# A nanobody against a Clostridium DUF4280 protein

The surface we are looking at belongs to a DUF4280 domain-containing protein from Clostridium. Our nanobody covered its N-terminal strand, a neighboring loop with a tyrosine between two acidic residues, and part of its C-terminal tail.

Target sequence: MSSDVSYVARGAKMQCSKGSNKELKINLPASHGAYAQGKALMVETDNVVEANITSFGLCEGEKCCPIILGKWTKCEYDTLINGVPALTTDSELICAKGGRITFVTDGQNE

Starting nanobody: QVQLVESGGGLVQAGGSLRLSCAASGSLADFNSQGWYRQAPGKERELVAAIYGGIIEKYADSVKGRFTISRDNAKNTVYLQMNSLKPEDTAVYYCNFSRKFTTGGKLKVRRYWGKGTPVTVSS

Co-folded model of the target and the binder:
Amino acid sequence: MSSDVSYVARGAKMQCSKGSNKELKINLPASHGAYAQGKALMVETDNVVEANITSFGLCEGEKCCPIILGKWTKCEYDTLINGVPALTTDSELICAKGGRITFVTDGQNE
Amino acid sequence: QVQLVESGGGLVQAGGSLRLSCAASGSLADFNSQGWYRQAPGKERELVAAIYGGIIEKYADSVKGRFTISRDNAKNTVYLQMNSLKPEDTAVYYCNFSRKFTTGGKLKVRRYWGKGTPVTVSS
């Protein structure tokens, strides 16, 4: 049995299970130096509010202010960018308010 | 098509040992990584051990010093030697291989999984 995932690049769209904005683009202020199709690749420590992740709009009726619990999981652990695993379209991040953050697009062809 | 077949799982008492095997239908050299994951009931699948590029070994913190990953290129087989087993090691253990490729202009990873082999460690 096999499955395919894409590496995640800057500008990939995210959603939060509790957020109203289902197409939040992940941001990367300074590239880590690895690229797919000219787009900067994201890594498991790209979990910083205001730098990488801003707001999913409304979180159950209130302004979404994410509180991130830990690093991205389900990364590609055999692809290291400066020693840090690369993100894939299966990667997940958890907000302390109960939201599960996942990718909708990979950002590679944008 | 690559097929991965795990064996060696079973019931063992705490403090015991098991060796898991994963036989691949193709050459190990055609892949970027080989490894073992596990999933306990109600938990997320987690990395246990992996070999990257045939030489770099990584282990979950919970198994360091107790588990050893190895491979036999001639037999296209990957092993997980599990020593000093604890009840917390109870899970279904999955063999995993990964390969990078490009299609449609996108860089992707193909992950291959076995069906899993259950390991139960009784206290």

Every structure here was predicted, and every verdict on binding was inferred from those models, with nothing measured. Numbering runs sequentially along each chain, without an antibody scheme.

At the start, the binder's CDR3 loop paired backbone to backbone with the target's strand, while CDR1 and CDR2 met the acidic loop at target Tyr77 and Asp78. A script made each candidate by mutating the incumbent, the best binder so far.

## Lysine 58 to arginine, lysine 108 to arginine, valine 109 to isoleucine

This candidate ranked about level, so the incumbent stayed. Binder Ile109, one carbon larger, added packing against target Val5. Arg58 reached target Pro85, and Arg108 traded contact with target Val5 for a hydrogen bond to Ser6.

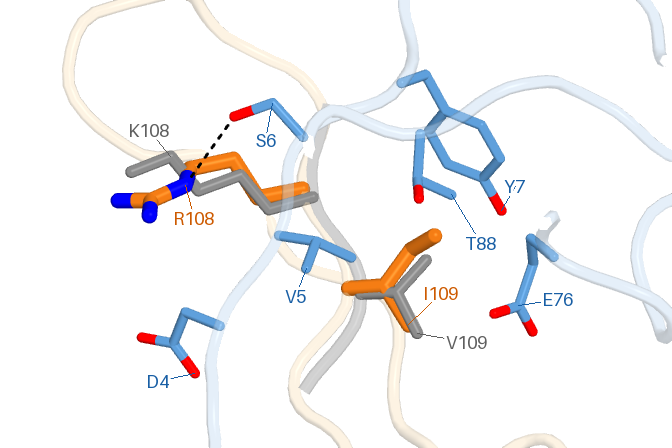
Valine 109 to isoleucine and lysine 108 to arginine near target Val5 and Ser6, with old side chains gray, new ones orange and target residues blue. The close-ups each come from a single predicted structure, whose polar contacts are dashed; some don't hold up in repeat predictions, and the text doesn't count them.

## Serine 33 to threonine, lysine 106 to tyrosine, valine 109 to isoleucine

Predicted binding was far stronger, and this became the incumbent. Binder Tyr106 gave up lysine's salt bridge to target Asp106 and lay against Gln37, Gln108 and Asn109, whose flat amides can suit a ring. Ile109 again added target Val5, while Thr33 lost serine's hydrogen bond to target Asp78. Better packing may explain the gain, but we cannot credit one mutation.

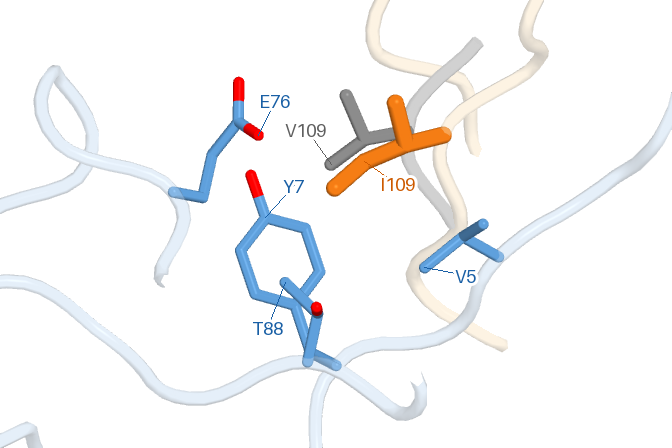
Valine 109 to isoleucine among target Val5, Tyr7 and Glu76.

## Tyrosine 52 to phenylalanine, isoleucine 56 to arginine, lysine 58 to tyrosine

The candidate ranked worse. Binder Phe52 packed as before and Arg56 formed a salt bridge with target Asp78, but positions 56 and 58 stopped packing against target Tyr77. Binder Gly53 and Lys100 also lost hydrogen bonds to Asp78, perhaps outweighing the new bridge.

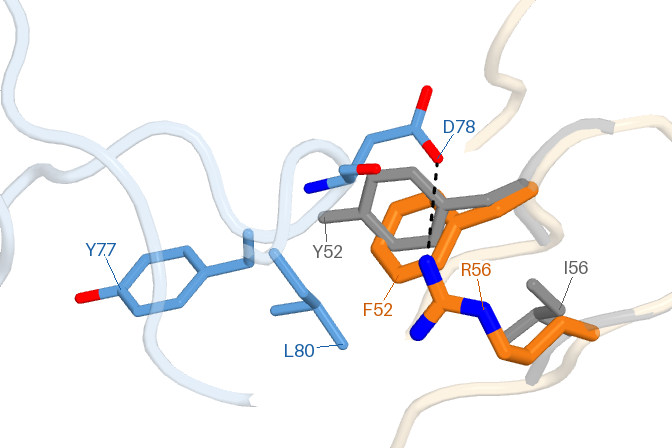
Tyrosine 52 to phenylalanine and isoleucine 56 to arginine near target Tyr77 and Asp78, with the old binder overlaid on the new pose.

## Threonine 33 to serine, isoleucine 109 to valine, arginine 111 to serine

Here predicted binding was far weaker, and the binder could not be placed reliably. Two mutations restored starting residues; the third removed a salt bridge to target Asp90. Shortening both 109 and 111 may have left target Val5 poorly covered.

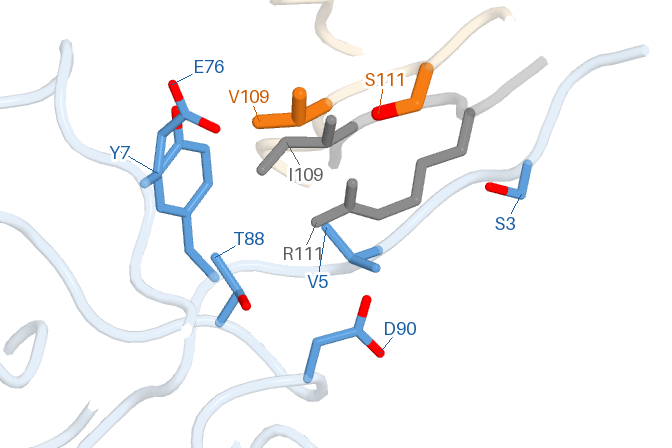
Isoleucine 109 to valine and arginine 111 to serine near target Val5 and Asp90.

## Glycine 53 to glutamate, isoleucine 109 to threonine

This pair ranked far worse, leaving no trustworthy pose. Binder Gly53 had hydrogen-bonded to target Asp78, which might repel a glutamate. Threonine put a hydroxyl where isoleucine had packed against target Val5 and Tyr7. Either could have hurt.

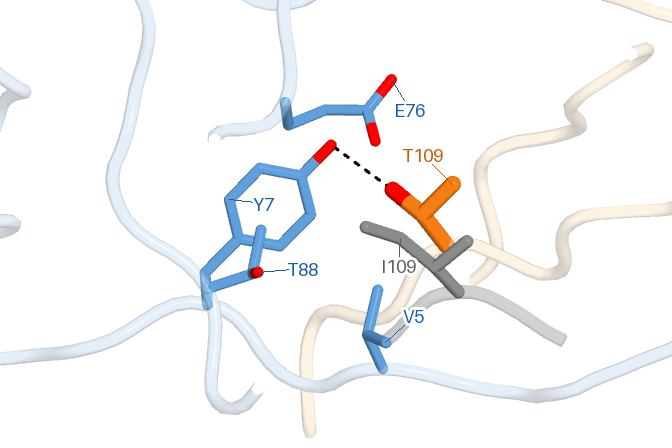
Isoleucine 109 to threonine beside target Val5 and Tyr7.

## Asparagine 32 to tyrosine, isoleucine 56 to tyrosine

The ranking fell sharply, and the pose was uncertain. Binder Asn32 had grazed the acidic loop and Ile56 had rested on target Tyr77 and Asp78, so two large rings may have crowded that surface.

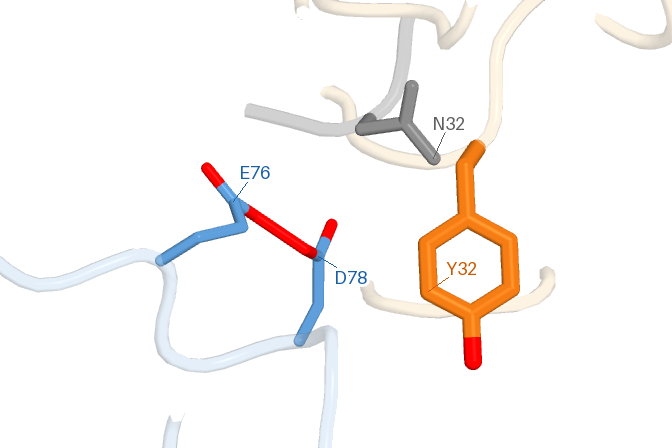
Asparagine 32 to tyrosine near target Glu76 and Asp78.

## Lysine 58 to arginine, phenylalanine 101 to tryptophan, tyrosine 106 to methionine

Far weaker predicted binding followed, with no dependable complex to inspect. Methionine removed the ring beside the target's amides, and tryptophan added bulk near target Asp4, but both explanations remained guesses.

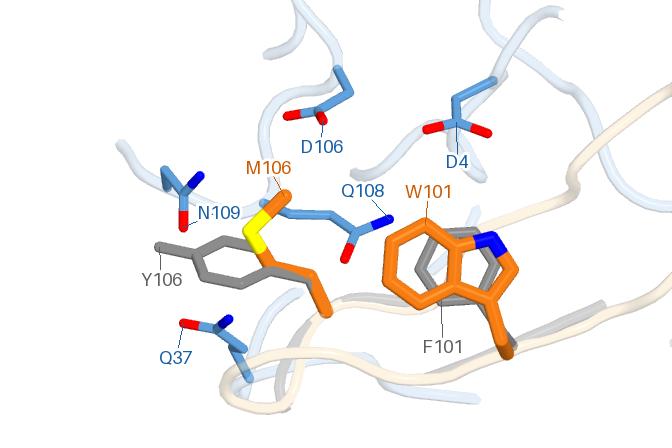
Tyrosine 106 to methionine and phenylalanine 101 to tryptophan near target Gln37, Gln108 and Asp4.

## Tyrosine 52 to phenylalanine, arginine 111 to histidine

This candidate ranked better and took over as incumbent. Binder Phe52, lacking the hydroxyl, extended its packing to target Glu76. His111 kept the backbone bond to target Ser3 and the contact with Val5 but lost the Asp90 salt bridge, which was apparently dispensable here.

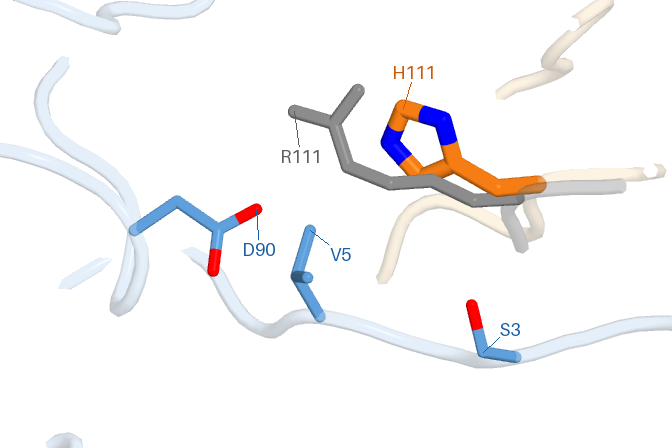
Arginine 111 to histidine beside target Ser3, Val5 and Asp90.

## Phenylalanine 52 to arginine, tyrosine 106 to arginine, leucine 107 to tyrosine

Predicted binding weakened. Binder Arg52 kept only target Asp78 of the ring's three partners, and Arg106 exchanged amide packing for a salt bridge to target Asp106. Tyr107 reproduced leucine's contacts, so the two lost rings seemed the likelier cause.

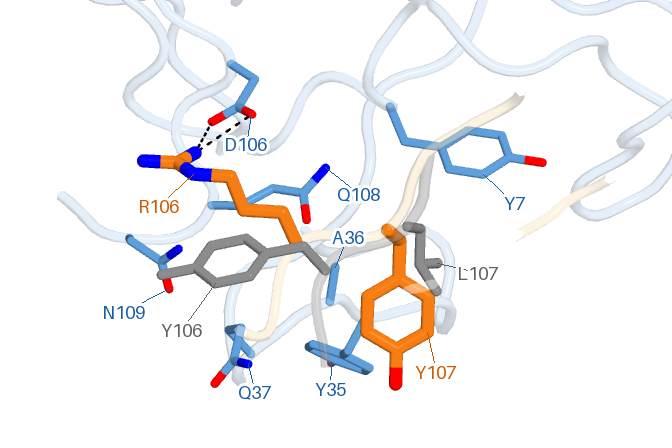
Leucine 107 to tyrosine and tyrosine 106 to arginine near target Tyr7, Ala36 and Asp106.

## Lysine 58 to tyrosine, threonine 102 to aspartate

These mutations ranked worse. Binder positions 56 and 58 both lost their hold on target Tyr77, a plausible cost. Position 102 made no lasting contact before or after, though its new charge may have disfavored this acidic surface.

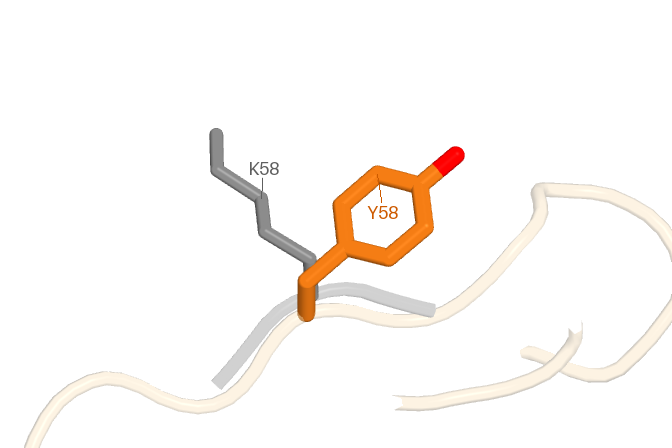
Lysine 58 to tyrosine, with the old binder overlaid on the new pose.

## Asparagine 32 to aspartate, glycine 53 to serine

The candidate ranked far worse. Binder Ser53 lost glycine's backbone bond to target Asp78, Asp32 made no stable contact, and Ile56 and Lys58 came off target Tyr77. A new side chain at 53, or charge repulsion at 32, may have unseated CDR2.

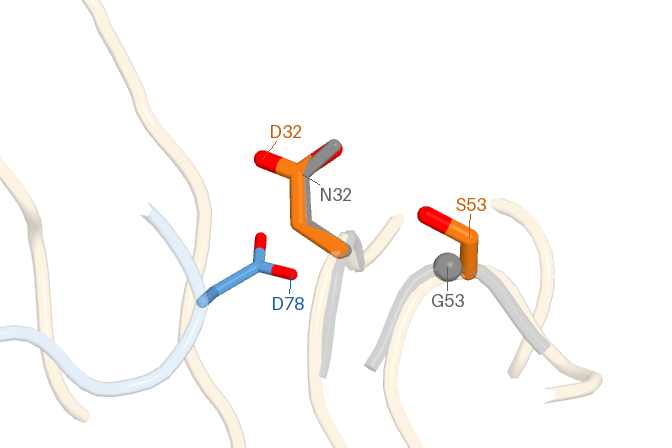
Glycine 53 to serine and asparagine 32 to aspartate near target Asp78, with the old binder overlaid on the new pose.

## Threonine 33 to serine, isoleucine 56 to arginine, lysine 58 to tyrosine

Predicted binding grew stronger, and all three were carried forward. Binder Arg56 paired with target Asp78 and hydrogen-bonded to the backbone of Tyr77, against which binder Tyr58 and Leu47 packed. Ser33 had no stable partner.

We saw these mutations at 56 and 58 in a losing candidate that carried Thr33 and Arg111. Alongside Ser33 and His111, Tyr58 reached the target, suggesting that their value depended on the rest of the binder.

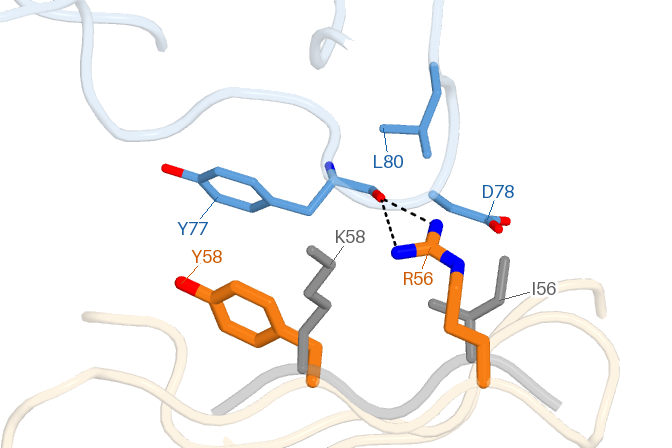
Isoleucine 56 to arginine and lysine 58 to tyrosine near target Tyr77 and Asp78, with the old binder overlaid on the new pose.

## Tyrosine 58 to arginine, phenylalanine 101 to leucine, histidine 111 to arginine

This combination ranked below the incumbent. Binder Arg111 made salt bridges to target Glu76 and Asp90, and Arg58 still touched target Tyr77, but Leu101 lost the ring's contact with target Asp4. Extra charge pairs did not guarantee a better rank.

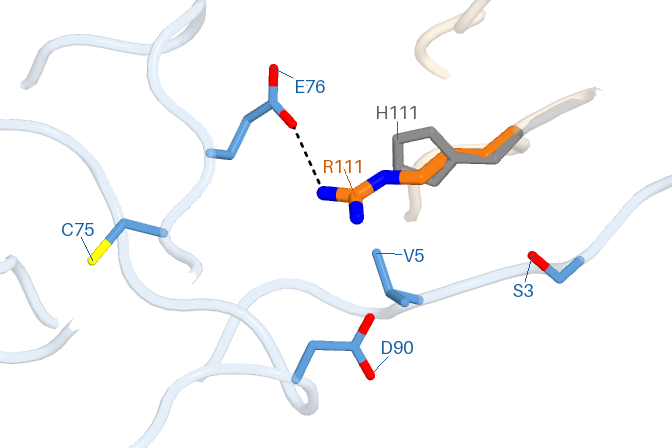
Histidine 111 to arginine near target Glu76 and Asp90.

## Asparagine 32 to aspartate, phenylalanine 52 to tyrosine, phenylalanine 101 to leucine

The ranking was essentially unchanged, and the incumbent remained. Binder Asp32 and Tyr52 kept their predecessors' contacts, while Leu101 again let go of target Asp4, which suggested that contact was optional. Aspartate's tolerance here also pointed toward Ser53 in the earlier steep drop.

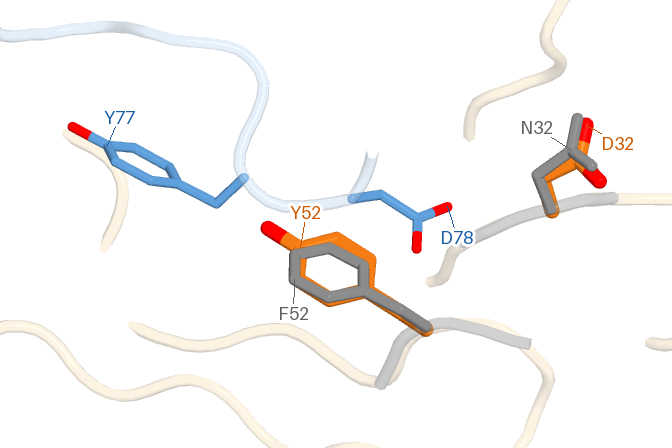
Phenylalanine 52 to tyrosine and asparagine 32 to aspartate beside target Tyr77 and Asp78.

## Glycine 105 to serine, tyrosine 106 to aspartate, arginine 110 to tyrosine

Predicted binding dropped steeply, and no reliable pose emerged. Binder Tyr110 could not replace arginine's salt bridge to target Asp4. Position 106 lost its ring and may have brought a negative charge near the target's own Asp106.

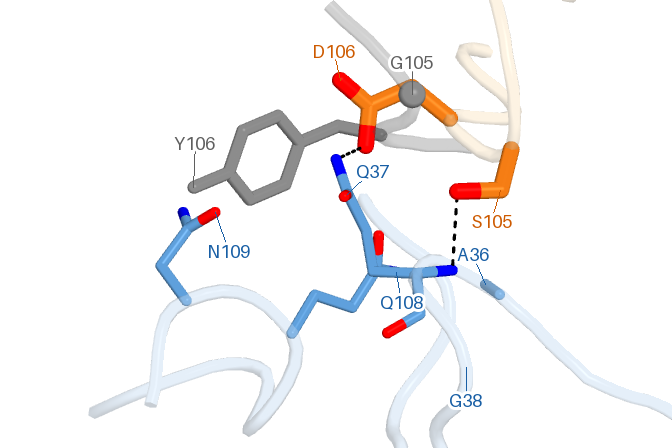
Tyrosine 106 to aspartate and glycine 105 to serine near target Gln37, Gln108 and Asn109.

## Glycine 105 to leucine, tyrosine 106 to serine, arginine 110 to histidine

The result ranked worse. Binder Ser106 and the Leu105 backbone made hydrogen bonds to the target's tail, but tyrosine's packing vanished. His110 offered target Asp4 a hydrogen bond in place of a salt bridge, and binder Lys100 lost contacts with target Asp78 and Thr79. The new bonds apparently did not compensate.

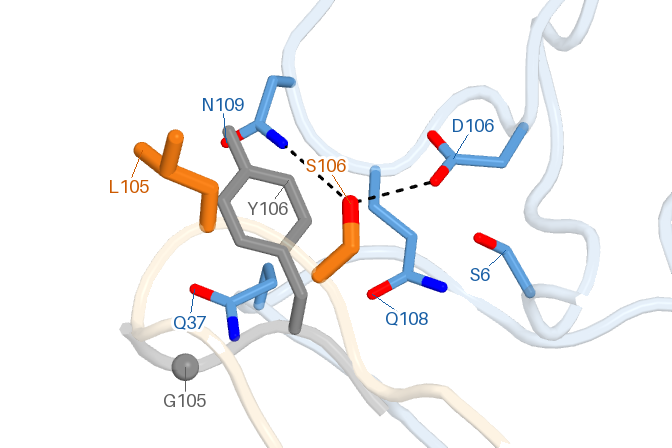
Tyrosine 106 to serine and glycine 105 to leucine near target Asp106 and Asn109.

## Arginine 56 to leucine, arginine 110 to asparagine

This candidate ranked far worse, with no convincing placement. The binder's arginines had paired with target Asp78 and Asp4, respectively, so neutral replacements probably loosened two anchors at once.

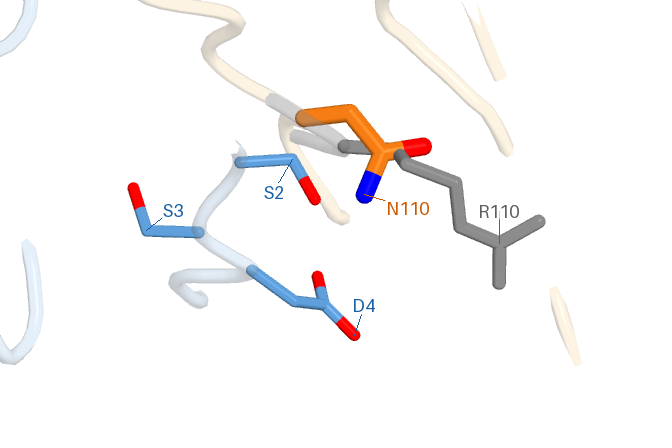
Arginine 110 to asparagine beside target Ser2, Ser3 and Asp4.

## Phenylalanine 52 to tyrosine, lysine 108 to arginine

Predicted binding was weaker. Binder Tyr52 still lay against target Tyr77 and Asp78, and Arg108 against target Ser6. The contacts did not explain the loss.

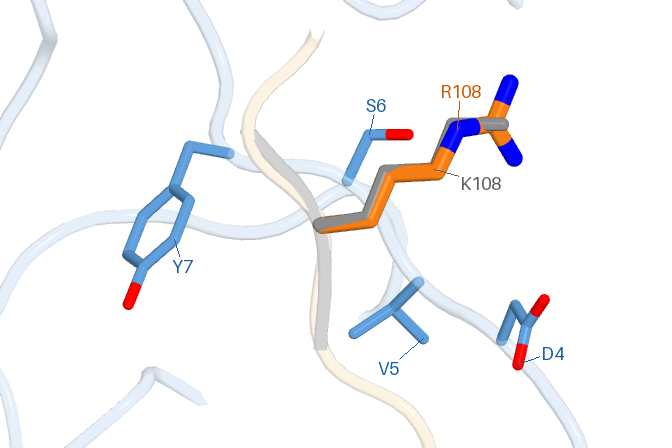
Lysine 108 to arginine beside target Val5 and Ser6.

## Asparagine 32 to threonine, glycine 104 to alanine, tyrosine 106 to phenylalanine

The incumbent ranked better than this candidate. The mutated positions kept their contacts, and binder Phe106 added target Gln37. Elsewhere, binder Leu47 left target Tyr77 and Lys100 lost hydrogen bonds to target Asp78 and Thr79, so the cost may have been indirect.

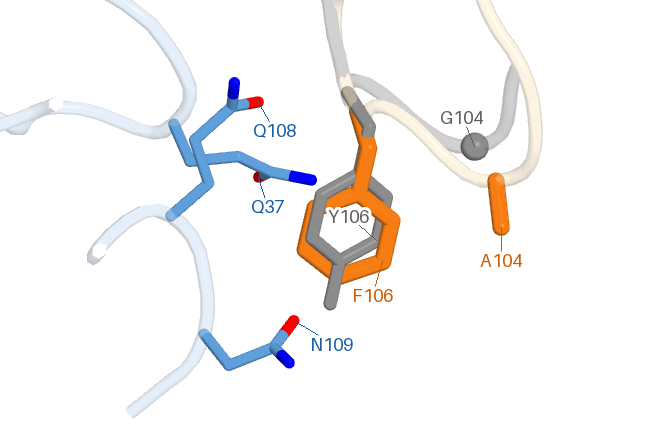
Tyrosine 106 to phenylalanine and glycine 104 to alanine near target Gln37, Gln108 and Asn109.

## The design and its target

The best design came from threonine 33 to serine, isoleucine 56 to arginine and lysine 58 to tyrosine. It ranked far better than the start, with a confidently predicted interface, and differed from it by Phe52, Arg56, Tyr58, Tyr106, Ile109 and His111.

Final sequence: QVQLVESGGGLVQAGGSLRLSCAASGSLADFNSQGWYRQAPGKERELVAAIFGGIREYYADSVKGRFTISRDNAKNTVYLQMNSLKPEDTAVYYCNFSRKFTTGGYLKIRHYWGKGTPVTVSS

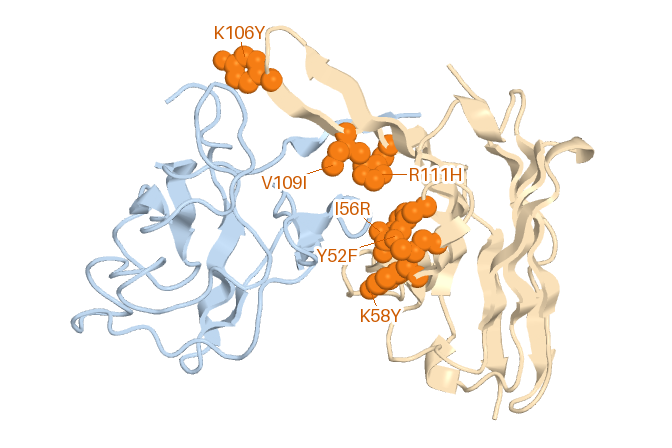
The final complex, with the target pale blue, the binder pale orange and side chains that differ from the start as orange spheres.

So what did this target want? Along its strand, the predictions favored backbone pairing through binder positions 107, 109, 111 and 113, with hydrophobic Leu107 and Ile109 against target Tyr7 and positive Arg110 facing target Asp4. Histidine sufficed at 111. At the target's tail, they favored binder Tyr106 lying against the amides.

Around the acidic loop, they favored aromatic Phe52 and, in the right company, Tyr58 on target Tyr77, with binder Arg56 and Lys100 supplying positive charge to target Asp78 and glycine kept at 53.

Because mutations came in groups, the warnings are inferences: avoid side chains at binder position 53, large rings at both 32 and 56, a polar residue at 109, losing the ring at 106, and stripping the charges from 56 and 110.